# Substitutions in a nanobody against a plant cyclin

The nanobody covers a patch of helices and neighboring loops on a cyclin from a flowering plant (Magnoliopsida), where aromatic side chains lie among charged ones. Every structure and outcome here is a computed prediction, not an experimental measurement.

Target sequence: MEYLALDSDSDFLMESYSSLDLNGLGKGFSECPRVLSVLSSVLEGTVLKNAIALDVTKKQKRLTIFDGLRPPSLCIRQYLERIFEYSSCSPSCFILAYIYMDRFIHQQPEVPLTSLNVHRLLITSVMVAAKFIDDAFFDNAYYAKVGGVSTTEINRLELELLFTLDFRLQVSIVAFQTCCAHLEKEAGGYQIERPPVKLCKLRGVAARKKEDPNDHALVRINRCNAV

Starting nanobody: EVQLVESGGGLVQPGGSLRLSCAASGFDDFGATFIGWVRRAPGKGEELVARILLRRSATSYADSVKGRFTISADISKNTAYLQMNSLRVEDTAVYYCAKLDIIPNSLFLEVEYWGQGTLVTVSS

Folding the sequences together gives this model.
Amino acid sequence: MEYLALDSDSDFLMESYSSLDLNGLGKGFSECPRVLSVLSSVLEGTVLKNAIALDVTKKQKRLTIFDGLRPPSLCIRQYLERIFEYSSCSPSCFILAYIYMDRFIHQQPEVPLTSLNVHRLLITSVMVAAKFIDDAFFDNAYYAKVGGVSTTEINRLELELLFTLDFRLQVSIVAFQTCCAHLEKEAGGYQIERPPVKLCKLRGVAARKKEDPNDHALVRINRCNAV
Amino acid sequence: EVQLVESGGGLVQPGGSLRLSCAASGFDDFGATFIGWVRRAPGKGEELVARILLRRSATSYADSVKGRFTISADISKNTAYLQMNSLRVEDTAVYYCAKLDIIPNSLFLEVEYWGQGTLVTVSS
């Protein structure tokens, strides 16, 4: 008898792992892994539920260092795609990031996940995950650019996340696979279609019609705006 | 000062190949920078053809060139390359090496520095 047991749950977990496109073997660089779709759907649902609950109770939410003054212009899906495309982190970093965010929220039950804090939690959690598991990663100044925050700000966010997690970044293979299965089940079989990040980056450089002599030579690649 | 110097342009027949080079200098961390090739065809706007983020070997291509063009770089030489195969007449353009930067709170990349451009002409 083998040291490793094989069962139907193990087969399901392996199937879910592949369906999230975590190994990168099924797609080229220009396509986003499916985990971004699944994760964005789950987070959007959570943020919506929390917004409804806060509105019903008229409860004033508690602010954290992760809360901004207004919702960012990028939706959760676009923000995840931006992080993936500009950091090129392993797709598994997004599963780790979700686990870290879930742990953070559970240790802060008076602080629900909202449209005001989800983006900063995402960039911070993905940065920490990438530094932990990727062969190569960037400095905090670079992740600040990717996340649209200052270097000073992401340094503070990193420390707050790490101390809240008690620096426990290791996730067992079983816990990781269980999280993948949970995310797939929570997202269900139906997902909201979104433009690939490659379309936002490769839709040309904005044509410059020069009628203003003070215009800077800023070349814009077409926006990937949700509407 | 950041400088980008292109070379390798010229005249080639349809189906031919060219390799463009971009010698880069003045970078703090070449591996943490997006380097791209932008082309301007006669009567058309600018098109980001390919880009690379070296530390992760992450490449991206315009649909018009996928499978025909390959961007690469040699970090030790601070040089980026564009291998252009199976060239078509519509690939005729001035090709610019560009240092791209991420705009905070935006989905846009911006061209921070342009090279001088190198002309590629594809004609029989």

Numbering is sequential along each chain and follows no antibody scheme. At the start, the binder's CDR3 lies against target helix residues R82, Y86, Y142 and K145, while CDR2 meets the target loop from D134 to F138. Each variant is made from and compared with the current lead, the best design so far.

## 1. I102M

Binder I102, in CDR3, rests against target Y86 and Y142. The predicted outcome of I102M is a gain of affinity.

M102 keeps both tyrosine contacts and also reaches target K145 and V146, although binder L107 loses touch with target L74. The longer, unbranched side chain probably fills this site more completely. This variant becomes the current lead.

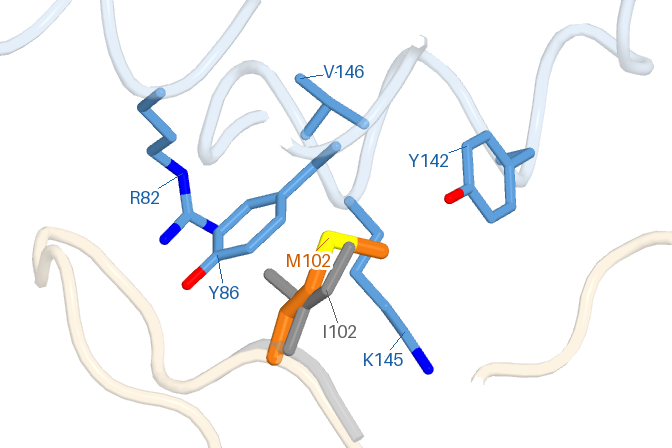
I102M, with the old side chain in gray, the new one in orange, and target R82, Y86, Y142, K145 and V146 in blue. Only one of the repeated predictions is pictured each time, with dashes for its possible hydrogen bonds; the text goes by what most predictions agree on, which may be fewer bonds.

## 2. R56M

In CDR2, binder R56 forms salt bridges with target D134 and D135, hydrogen-bonds to the backbone of S88 and A136, and touches F138. For R56M, the model expects binding to hold.

The pose shifts, and M56 lies against target S88, A136, F137 and F138 without the polar bonds. Nonpolar contact may make up for their loss. The lead keeps R56.

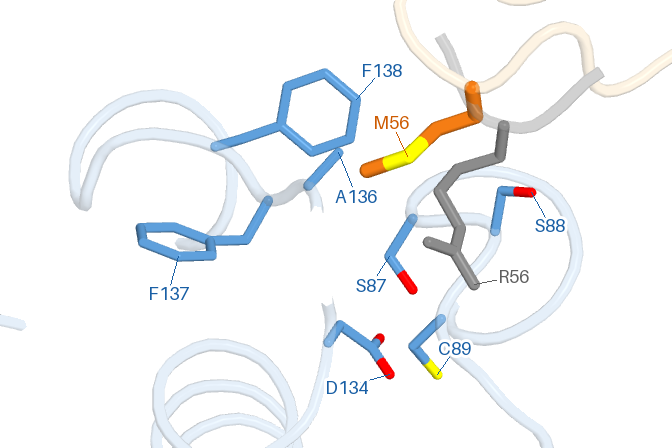
R56M among target S88, D134, A136, F137 and F138.

## 3. L53Q/S106W

Binder L53, in CDR2, touches target F138, while the backbone of S106, in CDR3, hydrogen-bonds to target R82. If L53Q/S106W is made, the nanobody is predicted to bind far worse.

The variant cannot be placed reliably on the target. Glutamine may weaken a nonpolar contact, or tryptophan may crowd CDR3, but the two effects cannot be separated. Neither substitution is kept.

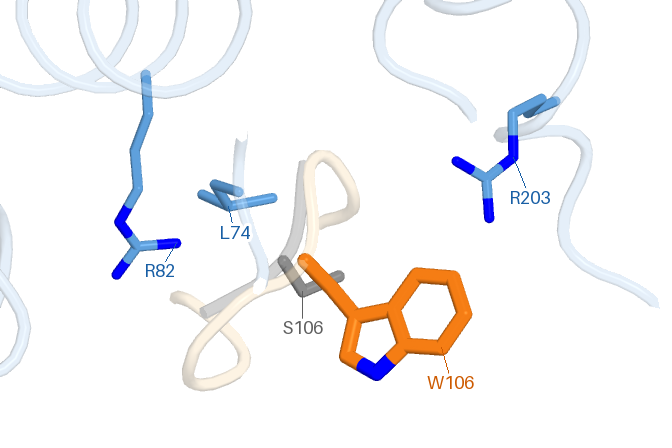
S106W, overlaid on the lead's pose, near target L74, R82 and R203.

## 4. M102F

Binder M102 sits among target Y86, Y142, K145 and V146. The modelled effect of M102F is strongly unfavorable for binding.

No trustworthy pose emerges. Since phenylalanine is also hydrophobic, shape is the likely problem: a rigid ring may not fit where methionine can bend. M102 stays.

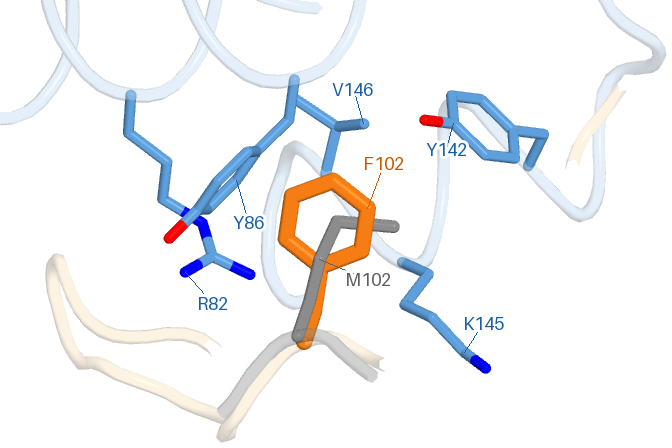
M102F, overlaid on the lead's pose, with target Y86, Y142, K145 and V146.

## 5. R55F/S106D

Binder R55, in CDR2, lies against target A136 and F138, and binder S106 bonds through its backbone to target R82. The predicted outcome of R55F/S106D is a large loss of affinity.

In a shifted pose, F55 adds contact with target F137 and D106 keeps the backbone bond. Binder R56, however, loses its salt bridge to target D135 and its contact with A136. The pair may unsettle CDR2, though neither substitution can be blamed alone. Both are dropped.

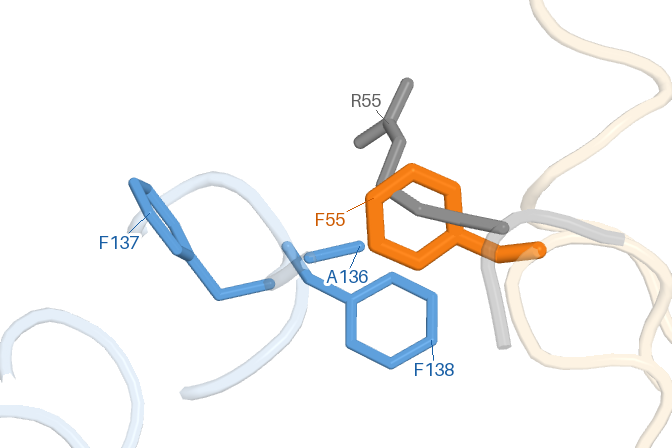
R55F beside target A136, F137 and F138.

## 6. M102Q

In the current lead, binder M102 spans target Y86, Y142, K145 and V146. For M102Q, the model expects binding to fall sharply.

The complex is too uncertain to show contacts. Glutamine resembles methionine in length and flexibility, which suggests that its polar amide is what suits this site poorly. The lead is unchanged.

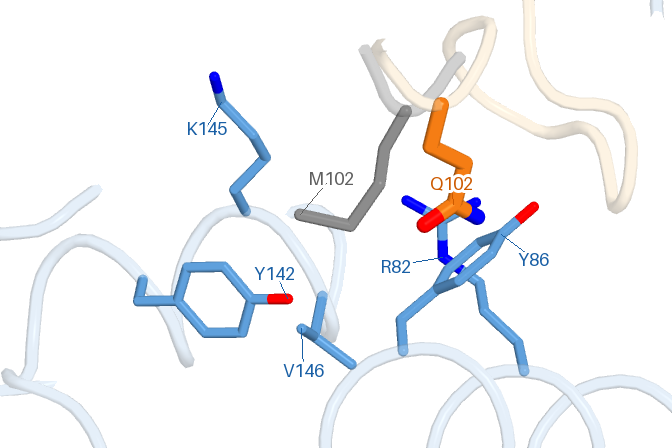
M102Q, superimposed on the lead's pose, among target Y86, Y142, K145 and V146.

## 7. M102E

Besides two tyrosines and a valine, binder M102 touches the positively charged target K145. With M102E, the nanobody is expected to bind much worse.

No dependable pose is found. Burying a carboxylate probably costs more than the lysine could repay, especially as target K145 pairs with binder D101 from the start. M102 is retained.

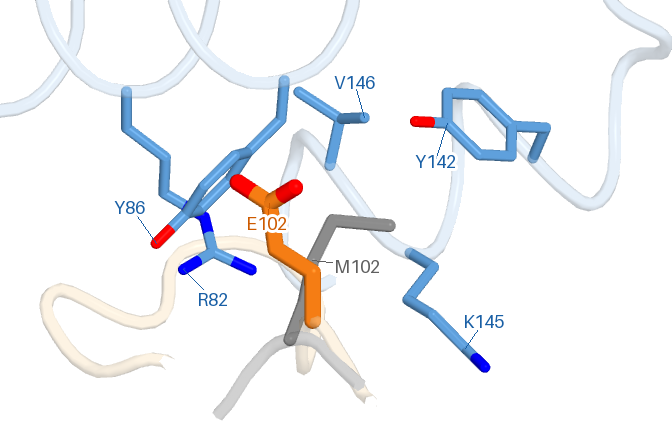
M102E, superimposed on the lead's pose, near target Y86, Y142, K145 and V146.

## 8. R56K/F108E

Binder R56 pairs with target D134 and D135 and contacts S88, A136 and F138. Binder F108, in CDR3, leans on target R203 and bonds through its backbone to Y86. The computed effect of R56K/F108E is favorable for binding.

The pose shifts. K56 keeps the salt bridge to target D134 and the bonds to the S88 and A136 backbone, but loses D135. E108 keeps its backbone bond and now touches target C200. An acidic residue might suit that lysine- and arginine-rich target loop, but E108 shows no salt bridge, and the credit belongs to the pair. Both substitutions enter the current lead.

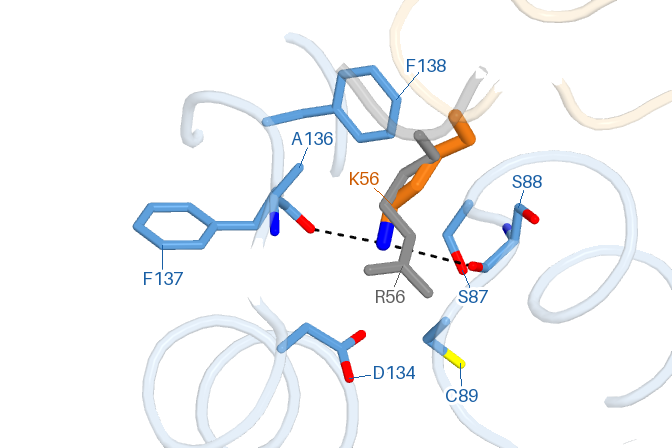
R56K with target S88, D134, A136 and F138.

## 9. L53V/L109K

Binder L53 meets target F138, and binder L109, in CDR3, meets target Y86. The predicted outcome of L53V/L109K is a large loss of affinity.

The model settles on no convincing arrangement. Valine may be too short to cover its aromatic partner, or lysine may bring charge into a nonpolar contact. Either could account for the loss, and the lead keeps both leucines.

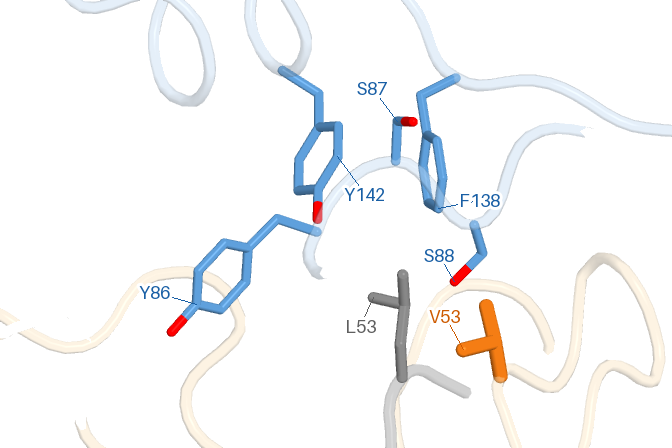
L53V near target Y86, S87, S88, F138 and Y142.

## 10. R55L

Binder R55 rests on target A136 and F138 without forming a salt bridge. For R55L, the model expects binding to stay about the same.

L55 touches the same two residues, suggesting that arginine contributes here mainly through its aliphatic stem. The substitution is not carried forward.

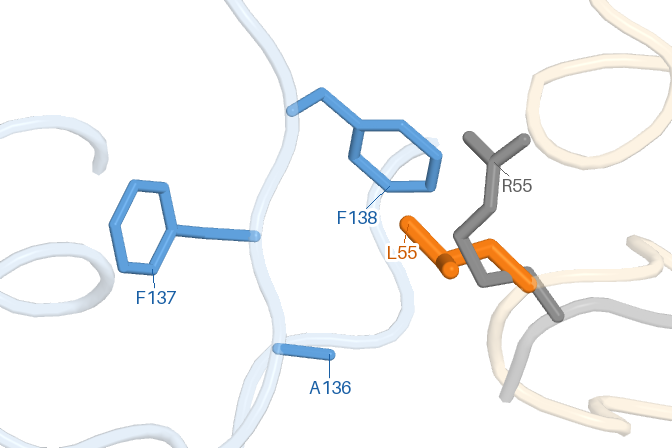
R55L against target A136, F137 and F138.

## 11. L109Y

Binder L109 contacts target Y86. If L109Y is made, the nanobody is predicted to bind better.

In a shifted pose, Y109 keeps that contact, touches and hydrogen-bonds to target E85, and pairs its backbone with that of target K201 and R203. Elsewhere, binder R51 gains a bond to the target E85 backbone, binder Y61 meets target F29, and the backbone of binder I103 bonds to target Y86. In exchange, binder K56 loses its bond to target S88, and binder L107 loses its contact with target Q78 and its bond to Y86.

Tyrosine probably suits this spot by offering a ring for packing and a hydroxyl for the neighboring acid. This variant becomes the current lead.

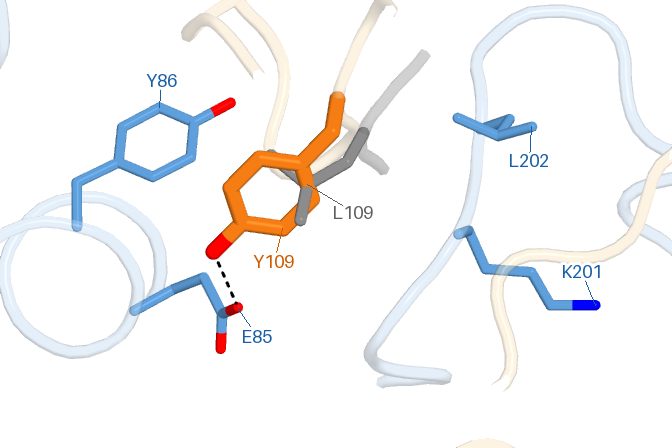
L109Y with target E85, Y86, K201 and L202.

## 12. R55Y

Binder R55 now hydrogen-bonds to the backbone of target F137 as well as touching A136 and F138. The modelled effect of R55Y is unfavorable for binding.

Y55 keeps these interactions and adds packing against target F137, but the pose moves. Binder L48 gains contact with target G204, and binder K56 bonds to the backbone of target S87 and S88. Meanwhile, binder A32 leaves target F138, and binder I103 and N105 lose their bonds to target Y86 and S73, respectively. A ring here may disturb how the other loops sit, which would also fit the result for R55F/S106D. R55 stays.

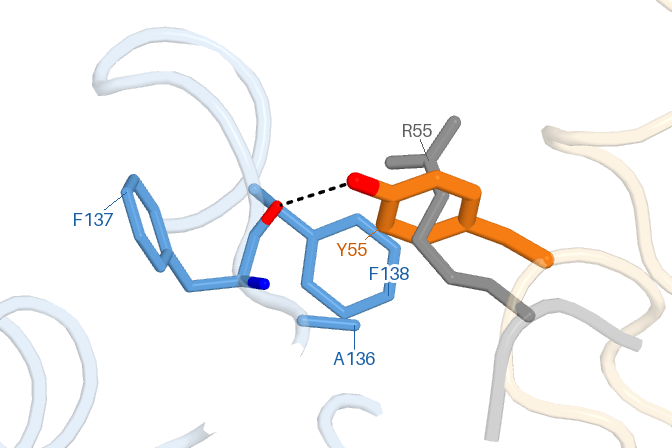
R55Y alongside target A136, F137 and F138.

## 13. F34H

In CDR1, binder F34 lies against target Y86. The predicted outcome of F34H is essentially no change in affinity.

H34 preserves the contact and adds hydrogen bonds to target Y142 and the Y86 backbone, while binder R51 loses its bond to the target E85 backbone. That loss and the cost of burying a polar ring may cancel the gains. The lead keeps F34.

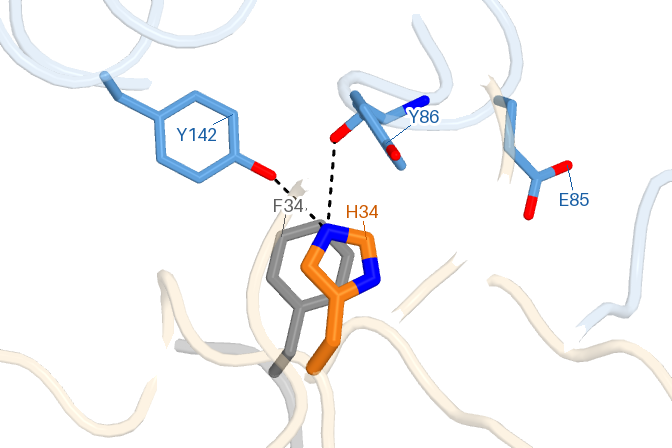
F34H beside target E85, Y86 and Y142.

## 14. G31M

Binder G31, in CDR1, only grazes target F138. With G31M, the nanobody is expected to bind about equally well.

M31 also makes little contact, probably because this position lies at the rim of the interface. The pose shifts, and binder R55 loses its bond to the target F137 backbone. G31 stays.

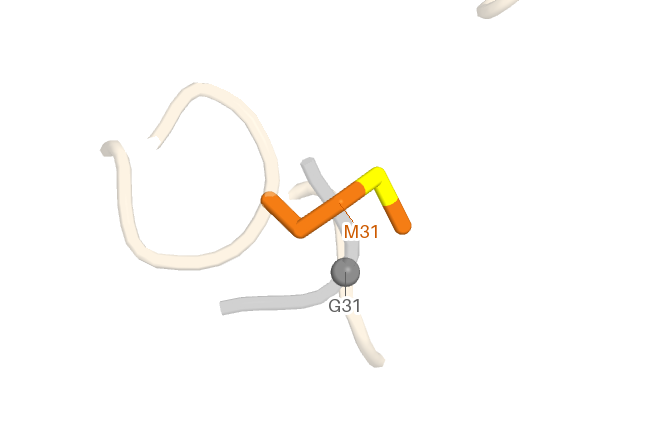
G31M, with no target residue close enough to be drawn.

## The best design and what the target favors

The best design overall is variant 11, which carries R56K/I102M/F108E/L109Y. It is predicted to bind far better than the start, and its interface is modelled with confidence.

Final nanobody: EVQLVESGGGLVQPGGSLRLSCAASGFDDFGATFIGWVRRAPGKGEELVARILLRKSATSYADSVKGRFTISADISKNTAYLQMNSLRVEDTAVYYCAKLDMIPNSLEYEVEYWGQGTLVTVSS

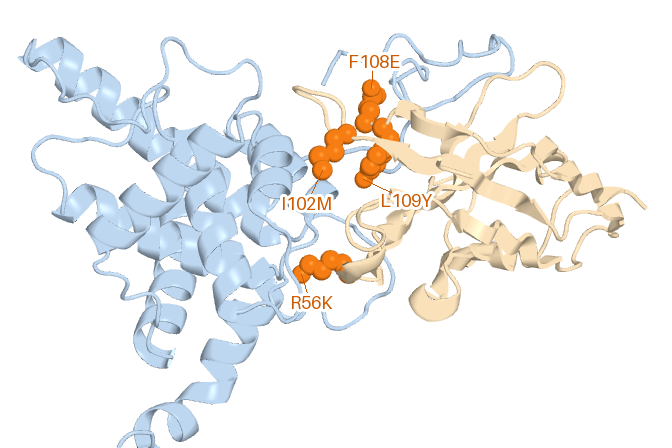
The final complex, with the target in pale blue, the binder in pale orange, and side chains that differ from the start as orange spheres.

The predictions favor a binder that surrounds target Y86 and covers F138. In CDR3, they favor a flexible, nonpolar methionine at 102 and a tyrosine at 109 that engages both target E85 and Y86. Around these, binder R51 and D101 form salt bridges with target E85 and K145, and the CDR3 backbone bonds to target R82 and Y86.

Binder K56 and E108 are favored as a pair. Other binder positions appear more forgiving: methionine does about as well as arginine at 56, leucine as arginine at 55, histidine as phenylalanine at 34, and methionine as glycine at 31.

The predictions argue against phenylalanine, glutamine or glutamate at binder position 102, and against tyrosine at 55, despite its extra local contact. They also support keeping binder L53 and S106, though less firmly, because these change only alongside another substitution.